# Mutating an antibody Fv against antibiotic biosynthesis monooxygenase

Our target is an antibiotic biosynthesis monooxygenase from the Terrabacteria group, possibly a single domain of it: MMVLARIRQGDEEQFEAAYAEVTAKVAGTPGHIRDELLRPTADDDRYILLSEWENTAAFLAWEDAPIHKQTTTPLRPYWAGAVERNIHEVAYSLKEI

Our starting Fv, numbered sequentially along each chain: VH: EVQLVESGGGLVQPGGSLRLSCAASGFTSSLPSYHWVRQAPGKGLEWLGEIWVTSGVTDYADSVKGRFTISADTSKNTAYLQMNSLRAEDTAVYYCARTEYSYETGRRSYWGQGTLVTVSS VL: DIQMTQSPSSLSASVGDRVTITCRASQDIYTLLAWYQQKPGKAPKLLIYSASRLESGVPSRFSGSGSGTDFTLTISSLQPEDFATYYCQQSDDTPRTFGQGTKVEIK

This is the structural model for those sequences.
């Protein structure tokens, strides 16, 4: 699961702090594996919010549940325009922690 | 083949009670939610409430909160809508909807054919 | 409660026309917007969830777009079976409110 979003100019540090709080609340959700936040560094001006889940069903059920809005609402003020949401299946992962 | 069948609708007097059933068959998902939605004659759709079967979490629209209760019996694969203190404005076709989540199909929404509830003196 | 406003309330169109229906939420609902089709005397049928994802078995002439507060359903080439009422519904929060509906009629 991947969200691509531009962040309001000047709010990047606040956004990253809010992300850290949000991801801490998602941790432990049935089916959730890990979250990562990627900063833009070159050719793209968007952040990437990566969320890895055991399967699509667990993610979609969590996304539809009321806890999703309660948990993720703190991130919404930071969007600079439309966001893009994509679901991909992990085809390969190198084992490491 | 998956199927949802509502039952229990009919004519009831104001202040009365009625229990609707939504019998599900052929479903394989372990993460279902059930929703009740009504449609008054000639009107649009109104969401009434939901139950998340695994957690037991429910929520309701303000128009029915305190009067209607949603429950599920996993052994019978059936959801229920208990309606108390019925009013004339509760007259509608009542739909049961089941949302499922699977790897292969993603999110699916299944609806019954509806059951009519008429509240009239 | 999140209010959902559809536009237009009704429209007339011919087979083969491109039809666009809009839905506006009273607050940001991310991408959590569904589109339903309902024919007289029938239960609603889910067409699109998460703003743009077609449910299995839905013809590709249906498409959805949007995020935040503004969403669009498009039928690229209207077919005889597409004359119906269309509803949006937000799935971001409870109550899972519906729009008032858009009736698509034969011109």
């Amino acid at each position: 699961m991947m969200v691509l979003a531009r962040i309001r100019q000047g709010d990047e540090e606040q956004f990253e702090a809010a992300y850290a709080e949000v991801t801490a609340k998602v941790a432990g959700t049935p089916g959730h594996i890990r979250d990562e936040l990627l900063r833009p560094t070159a050719d793209d001006d968007r952040y990437i919010l990566l969320s890895e889940w055991e399967n699509t069903a667990a993610f979609l059920a969590w996304e539809d549940a009321p806890i999703h809005k309660q948990t993720t609402t703190p991130l919404r003020p930071y969007w600079a325009g439309a966001v893009e949401r994509n679901i991909h299946e992990v085809a390969y992962s190198l084992k490491e922690i | 083949e998956v199927q949802l069948v509502e039952s229990g609708g009919g004519l009831v007097q104001p202040g009365g009670s009625l229990r609707l059933s939504c019998a599900a068959s052929g479903f394989t998902s372990s993460l279902p939610s059930y929703h009740w939605v009504r449609q008054a004659p000639g009107k649009g759709l109104e969401w009434l409430g939901e139950i998340w079967v695994t957690s037991g979490v429910t929520d309701y629209a303000d128009s029915v909160k305190g009067r209607f209760t949603i429950s599920a019996d996993t052994s019978k694969n059936t959801a229920y809508l208990q309606m108390n203190s019925l009013r004339a404005e509760d007259t509608a076709v009542y739909y049961c909807a089941r949302t499922e989540y699977s790897y292969e199909t993603g999110r699916r929404s299944y609806w019954g054919q509806g059951t009519l509830v008429t509240v009239s003196s | 409660d999140i209010q959902m406003t559809q536009s237009p309330s009704s429209l007339s169109a011919s087979v083969g026309d491109r039809v666009t229906i809009t839905c506006r939420a009273s607050q940001d609902i991310y991408t959590l917007l569904a589109w339903y089709q309902q024919k007289p005397g029938k239960a609603p049928k889910l067409l699109i969830y998460s703003a743009s994802r077609l449910e299995s078995g839905v013809p590709s002439r249906f498409s959805g777009s949007g995020s935040g507060t503004d969403f669009t359903l498009t039928i690229s080439s209207l077919q005889p079976e597409d004359f119906a009422t269309y509803y949006c519904q937000q799935s971001d929060d409870t109550p899972r409110t519906f729009g008032q509906g858009t009736k698509v009629e034969i011109k």

All the structures and binding outcomes here are predicted, and none is measured.

## 1. Heavy-chain Leu31Met and light-chain Thr31Phe

We begin in the first CDR of each chain. Heavy-chain Leu31 rests on the target's helical Ala57 and Ala61, while light-chain Thr31 just brushes target Val83 and Arg85.

The pair is computed to be favorable, and this mutant becomes the parent. Met31 only grazes Ala61, but Phe31 lies against Val83, Glu84 and Arg85. Nearby heavy-chain contacts rearrange, and Tyr103 loses a hydrogen bond to target Glu89. The ring's broader packing is the likelier benefit, though we cannot separate the mutations.

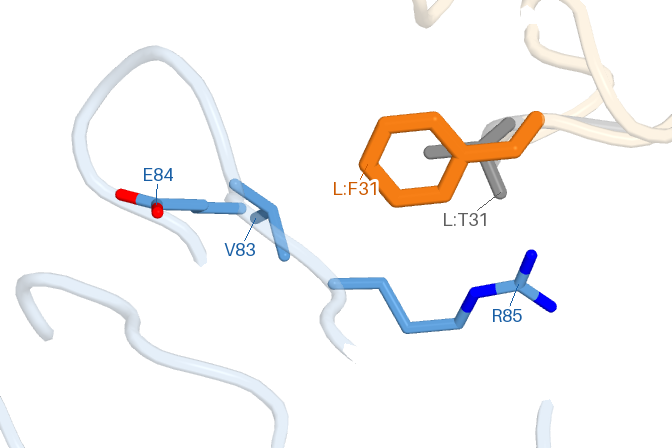
Light-chain Thr31Phe beside target Val83, Glu84 and Arg85, with the old side chain gray, the new one orange and the target blue. Dashes in these pictures mark polar contacts in a single prediction; only those that persist from model to model count as bonds in the text.

## 2. Heavy-chain Tyr103Gly and light-chain Leu32Phe

In this parent, heavy-chain Tyr103 of CDR-H3 leans on target Asn55. Light-chain Leu32 of CDR-L1 meets Glu63 on a target helix.

Again the computed effect is favorable, so we carry both forward. Gly103 makes little contact, whereas Phe32 reaches His68 as well as Glu63. Light-chain Tyr30 gains packing against target Arg76, and light-chain Arg96 loses its hydrogen bond to the backbone of target Asp64. Plausibly, the larger ring fills space that leucine leaves open.

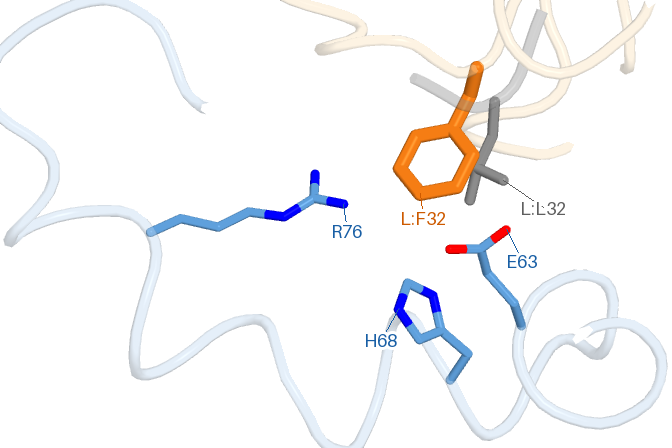
Light-chain Leu32Phe with target Glu63, His68 and Arg76.

## 3. Light-chain Tyr30Phe/Phe31Ser/Phe32Ile

CDR-L1 now has a row of aromatic residues. Tyr30 sits against the target's Arg76 and Trp79, Phe31 against Arg85, and Phe32 against Glu63 and His68.

Changing them together is computed to be unfavorable, and the parent stays. Phe30 keeps tyrosine's partners, but Ser31 hardly reaches Arg85 and Ile32 misses His68. Light-chain Ser50 also loses its hydrogen bond to Arg85, although Arg96 recovers its bond to Asp64. The smaller side chains at 31 and 32 probably cover too little surface.

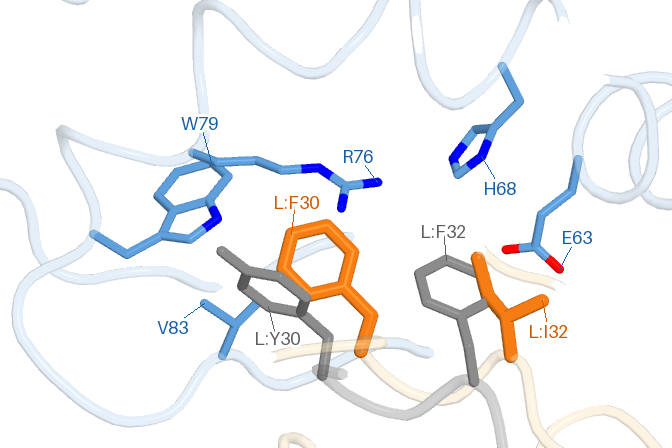
Light-chain Tyr30Phe/Phe32Ile with target Glu63, His68, Arg76, Trp79 and Val83.

## 4. Light-chain Phe31Ile/Tyr49Pro

What about pairing a branched side chain at 31 with a framework mutation? Phe31 lies on Arg85 in a target strand, and Tyr49, just before CDR-L2, touches target Leu60.

This is computed to be strongly unfavorable. Neither new residue holds a contact, and the Tyr30 packing on Arg76 and the Ser50 bond to Arg85 disappear, despite some heavy-chain gains. Isoleucine may lack the ring's reach, and proline may distort the backbone leading into CDR-L2.

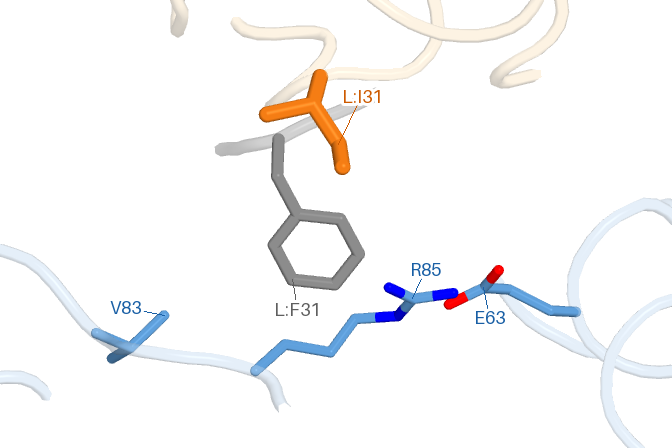
Light-chain Phe31Ile with target Glu63, Val83 and Arg85.

## 5. Light-chain Tyr30Asp/Asp92Gly

Here both positions face the target's Arg76. Tyr30 packs against it and Trp79, while Asp92 in CDR-L3 forms salt bridges with it and Lys69.

The mutant is computed to be highly unfavorable, and we keep the parent. No reliable binding orientation emerges, so we can reason only from what is removed. Glycine cannot pair with those positive charges, and aspartate at 30 is probably a poor substitute for a broad ring.

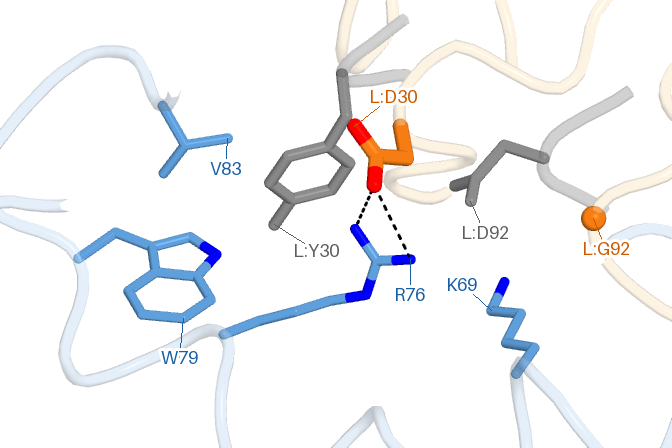
Light-chain Tyr30Asp/Asp92Gly with target Lys69, Arg76, Trp79 and Val83.

## 6. Heavy-chain Tyr101Gly and light-chain Tyr30Asp/Phe31Lys

Heavy-chain Tyr101 lies along the target helix at Leu60, Ala61 and Asp64, and hydrogen-bonds to Asp64. Light-chain Tyr30 covers Arg76 and Trp79, and Phe31 covers Arg85.

We get a strongly unfavorable prediction, with no dependable structure. Aromatic packing is removed from both chains at once, and lysine would bring a positive charge toward Arg85. Any of these could contribute.

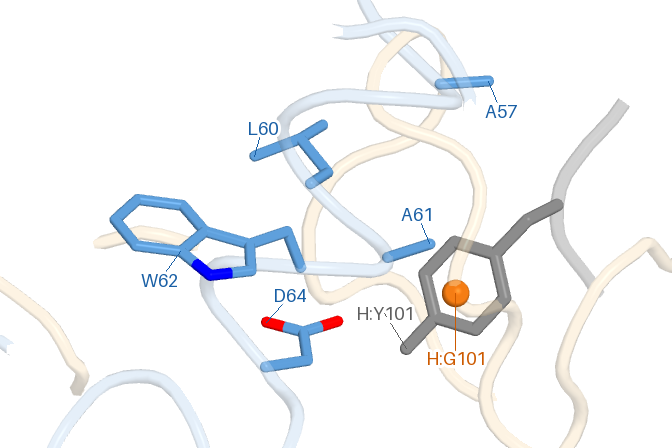
Heavy-chain Tyr101Gly, overlaid on the parent's pose, with target Ala57, Leu60, Ala61, Trp62 and Asp64.

## 7. Light-chain Phe32Val/Ser50Tyr

Now one side chain shrinks and another grows. Phe32 contacts the target's Glu63 and His68, and Ser50 in CDR-L2 hydrogen-bonds to Arg85.

The exchange is computed to be very unfavorable, leaving the Fv's placement uncertain. Valine is presumably too short to span phenylalanine's partners, while tyrosine may crowd a spot that suits a small polar group.

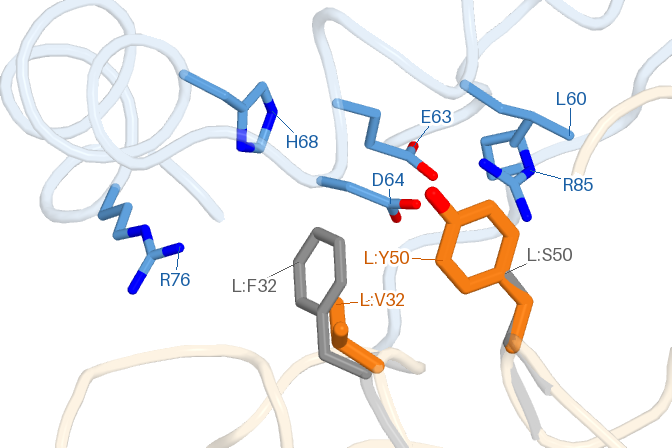
Light-chain Ser50Tyr/Phe32Val, overlaid on the parent's pose, with target Leu60, Glu63, Asp64, His68, Arg76 and Arg85.

## 8. Heavy-chain Tyr101Arg and light-chain Arg53Met

Heavy-chain Tyr101 packs on the target helix and bonds to its acidic Asp64. Light-chain Arg53 touches target Ile87 and sits near the like-charged Arg85.

Together the mutations are computed to be strongly unfavorable, with no trustworthy pose. On charge alone, both look reasonable. One reading is that the helix needs tyrosine's flat ring more than another positive charge, although losing Arg53 may also matter.

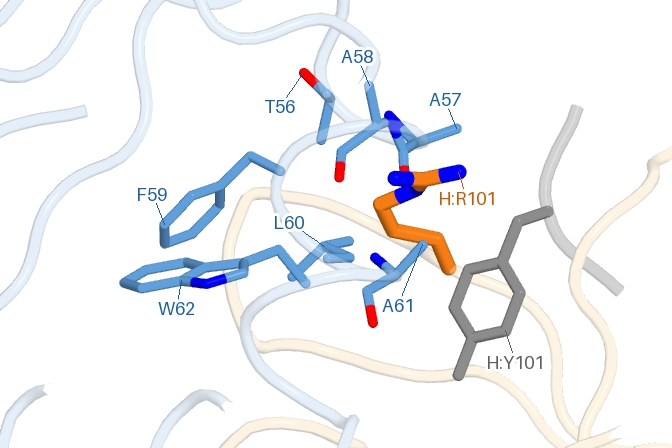
Heavy-chain Tyr101Arg, overlaid on the parent's pose, with the target stretch from Thr56 to Trp62.

## 9. Light-chain Tyr49Asp/Thr94Trp

We return to framework Tyr49, which touches target Leu60, and also mutate Thr94 in CDR-L3, which has no stable contact.

This combination is computed to be favorable and becomes our parent. Asp49 holds no contact, but Trp94 settles against the target's Ala65, Pro66 and Lys69. Tyr30 extends to Val83, Asp92 gains a backbone hydrogen bond with Lys69, and Arg96 regains its bond to Asp64, while Asp93 packs less on Lys69.

The indole probably helps by covering unused, largely nonpolar surface. Since the Leu60 contact is expendable here, mutant 4 more likely suffers from proline itself or from losing Phe31.

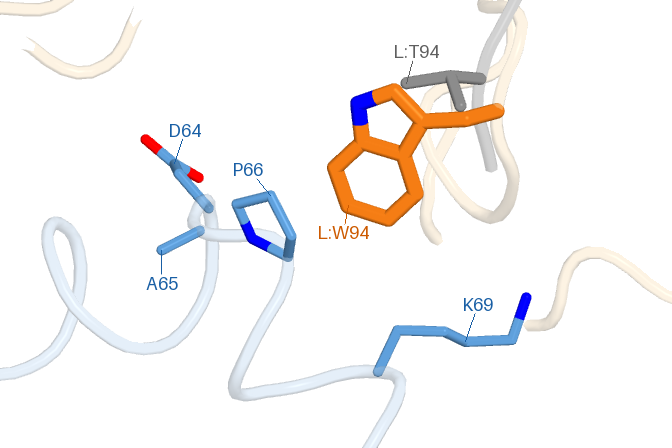
Light-chain Thr94Trp with target Asp64, Ala65, Pro66 and Lys69.

## 10. Light-chain Tyr30Phe/Asp92Ser/Asp93Ser

Tyr30 now spans the target's Arg76, Trp79 and Val83. Asp92 forms a salt bridge with Arg76 and a backbone hydrogen bond with Lys69, and Asp93 pairs with the charge of Lys69.

The computed result is markedly unfavorable, and the pose is unresolved. Because Phe30 preserves its packing in mutant 3, suspicion falls on the serines, which are polar but offer this basic patch no opposing charge.

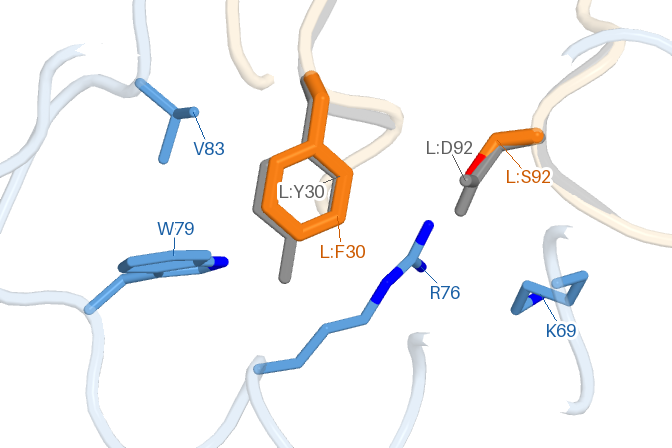
Light-chain Tyr30Phe/Asp92Ser, overlaid on the parent's pose, with target Lys69, Arg76, Trp79 and Val83.

## 11. Heavy-chain Ser102Gly and light-chain Arg96Leu

Heavy-chain Ser102 only skims target Ala57. Light-chain Arg96 hydrogen-bonds to the backbone of target Asp64.

These mutations are computed to be strongly unfavorable. Gly102 still skims Ala57, Leu96 has no lasting contact, and the Fv shifts on the target. The lost bond alone is a weak explanation, since mutant 2 manages without it. Arginine may also support the neighboring loops, or glycine may loosen CDR-H3.

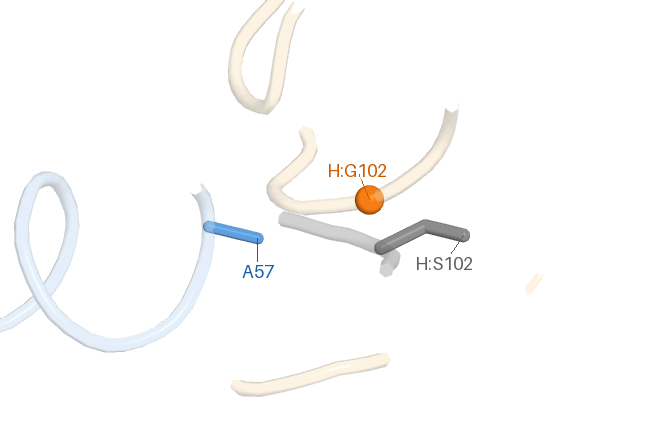
Heavy-chain Ser102Gly beside target Ala57.

## 12. Heavy-chain Gly103Phe and light-chain Tyr30Asp

Suppose we add a ring to one chain and remove one from the other. Heavy-chain Gly103 lightly touches target Asn55 and Ala57, and light-chain Tyr30 lies over Arg76, Trp79 and Val83.

The trade is computed to be very unfavorable, with no convincing pose. Every mutant carrying Tyr30Asp behaves this way, suggesting that a charge near Arg76 cannot replace the ring's packing. Each has other mutations too, so Phe103 may share the blame.

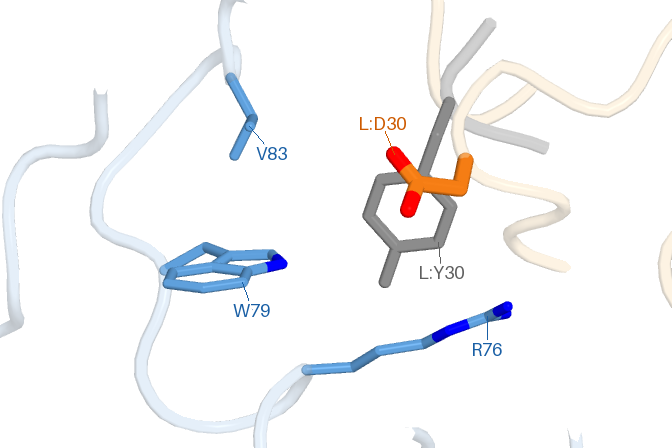
Light-chain Tyr30Asp with target Arg76, Trp79 and Val83.

## 13. Light-chain Asp92Trp/Arg96Lys

Both positions are in CDR-L3. Asp92 engages the target's Lys69 and Arg76, and Arg96 reaches the Asp64 backbone.

Once more the prediction is strongly unfavorable, and the complex is poorly defined. Lysine keeps arginine's charge but not its hydrogen-bonding geometry. At 92, small, polar and bulky replacements all accompany large setbacks, which points to the missing carboxylate.

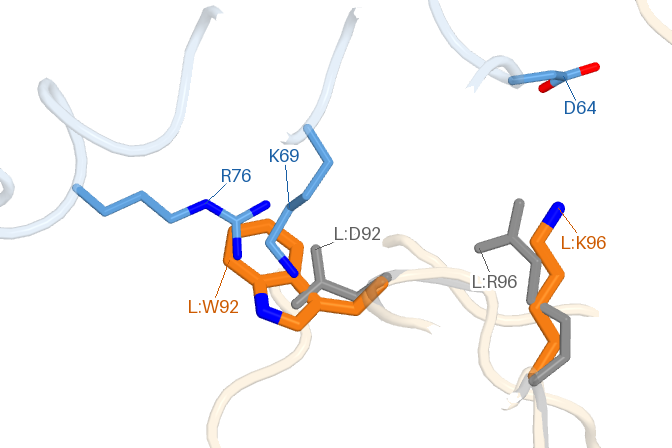
Light-chain Asp92Trp/Arg96Lys, overlaid on the parent's pose, with target Asp64, Lys69 and Arg76.

## 14. Light-chain Tyr30Leu/Arg53Tyr/Asp93Leu

This mutant touches every light-chain CDR. Tyr30 packs on the target's Arg76, Trp79 and Val83, Arg53 sits near Arg85, and Asp93 forms a salt bridge with Lys69.

It is computed to be highly unfavorable. Leu30 retains Arg76 and Val83 but loses Trp79, Tyr53 finds no steady partner, and Leu93 merely grazes Thr73. Asp92 also loses its backbone bond with Lys69. Any relief of repulsion at 53 seems outweighed by lost packing and the weakened hold on that lysine.

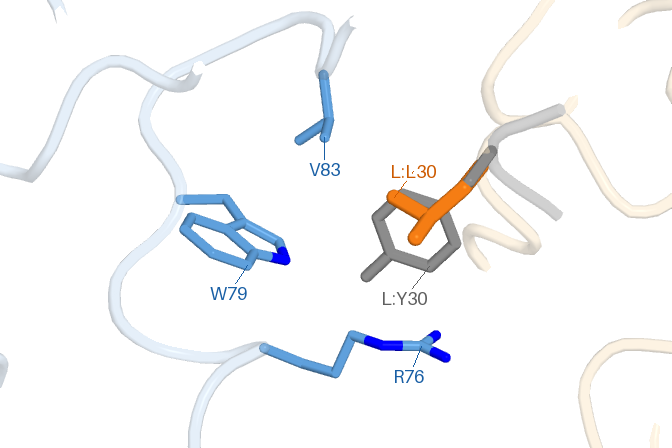
Light-chain Tyr30Leu with target Arg76, Trp79 and Val83.

## 15. Heavy-chain Glu50Tyr and light-chain Phe32His

Heavy-chain Glu50, in CDR-H2, has only a faint contact with target Pro66. Light-chain Phe32 rests on Glu63 and His68.

The pair is computed to be unfavorable, so the parent stands. Tyr50 does pack on Pro66, and light-chain Asp93 packs on Lys69, but light-chain Trp94 loses its contacts with Ala65, Pro66 and Lys69. His32 only brushes Glu63, His68 and Arg76. Tyrosine may compete with tryptophan for the same surface, and the smaller, more polar histidine appears to pack less well.

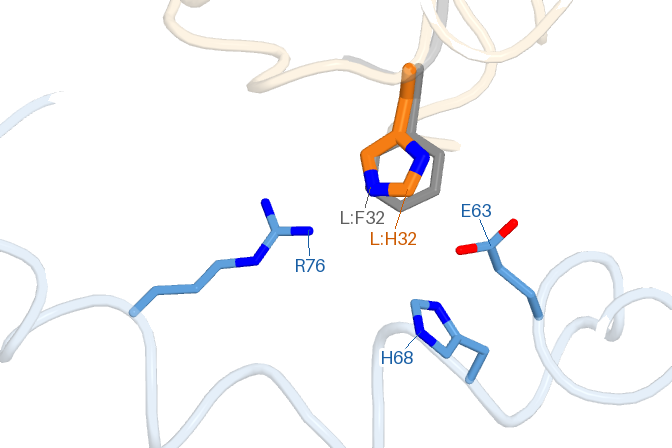
Light-chain Phe32His with target Glu63, His68 and Arg76.

## 16. Heavy-chain Glu104Gly/Thr105Ser and light-chain Ser91Lys

None of these residues, in CDR-H3 and CDR-L3, has a persistent target contact in the parent.

The mutant is computed to be favorable, and we adopt it. Gly104 lightly touches target Glu89, Ser105 grazes Thr56 and Leu60, and Lys91 holds no contact. Light-chain Arg96 again loses its bond to Asp64. The contacts do not explain the gain, though removing an acid near Glu89 could ease repulsion.

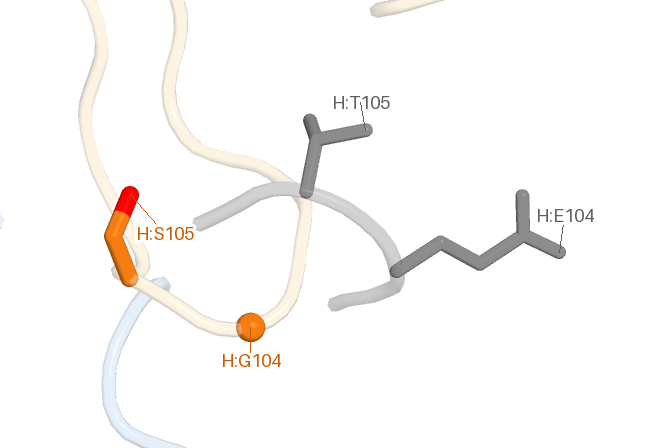
Heavy-chain Thr105Ser/Glu104Gly, with the parent overlaid on the new pose and no target residue near enough to draw.

## What this target wants

Mutant 16 is the best design overall, computed to be far more favorable than the start, with a confidently modelled interface. It carries heavy-chain Leu31Met/Tyr103Gly/Glu104Gly/Thr105Ser and light-chain Thr31Phe/Leu32Phe/Tyr49Asp/Ser91Lys/Thr94Trp.

Its sequence: VH: EVQLVESGGGLVQPGGSLRLSCAASGFTSSMPSYHWVRQAPGKGLEWLGEIWVTSGVTDYADSVKGRFTISADTSKNTAYLQMNSLRAEDTAVYYCARTEYSGGSGRRSYWGQGTLVTVSS VL: DIQMTQSPSSLSASVGDRVTITCRASQDIYFFLAWYQQKPGKAPKLLIDSASRLESGVPSRFSGSGSGTDFTLTISSLQPEDFATYYCQQKDDWPRTFGQGTKVEIK

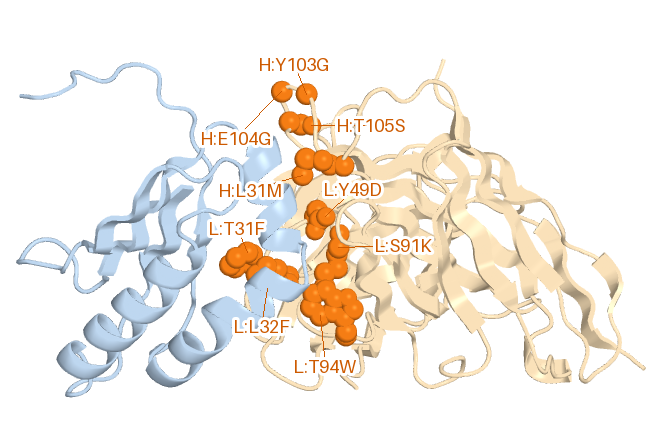
The final complex, with the target pale blue, the Fv pale orange and side chains that differ from the start as orange spheres.

Mutations always come in groups here, so our conclusions about single positions are inferences. The predictions favor broad aromatic side chains on the light chain: Tyr30 over the target's Arg76, Trp79 and Val83, Phe31 on Arg85, Phe32 on Glu63 and His68, and Trp94 on Ala65, Pro66 and Lys69. They also favor acidic light-chain Asp92 and Asp93 facing Arg76 and Lys69, and a small, polar light-chain Ser50 bonding to Arg85.

On the heavy chain, Tyr101 supplies a ring and a hydrogen bond along the helix from Leu60 to Asp64. Trp52 and Arg107, never mutated, also gather around Asp64, the arginine through a salt bridge. Small residues suit heavy-chain positions 103 to 105.

The predictions argue against shrinking or charging the interface rings, neutralizing the CDR-L3 aspartates, replacing light-chain Arg96, putting proline at light-chain 49, or adding bulk that competes with Trp94.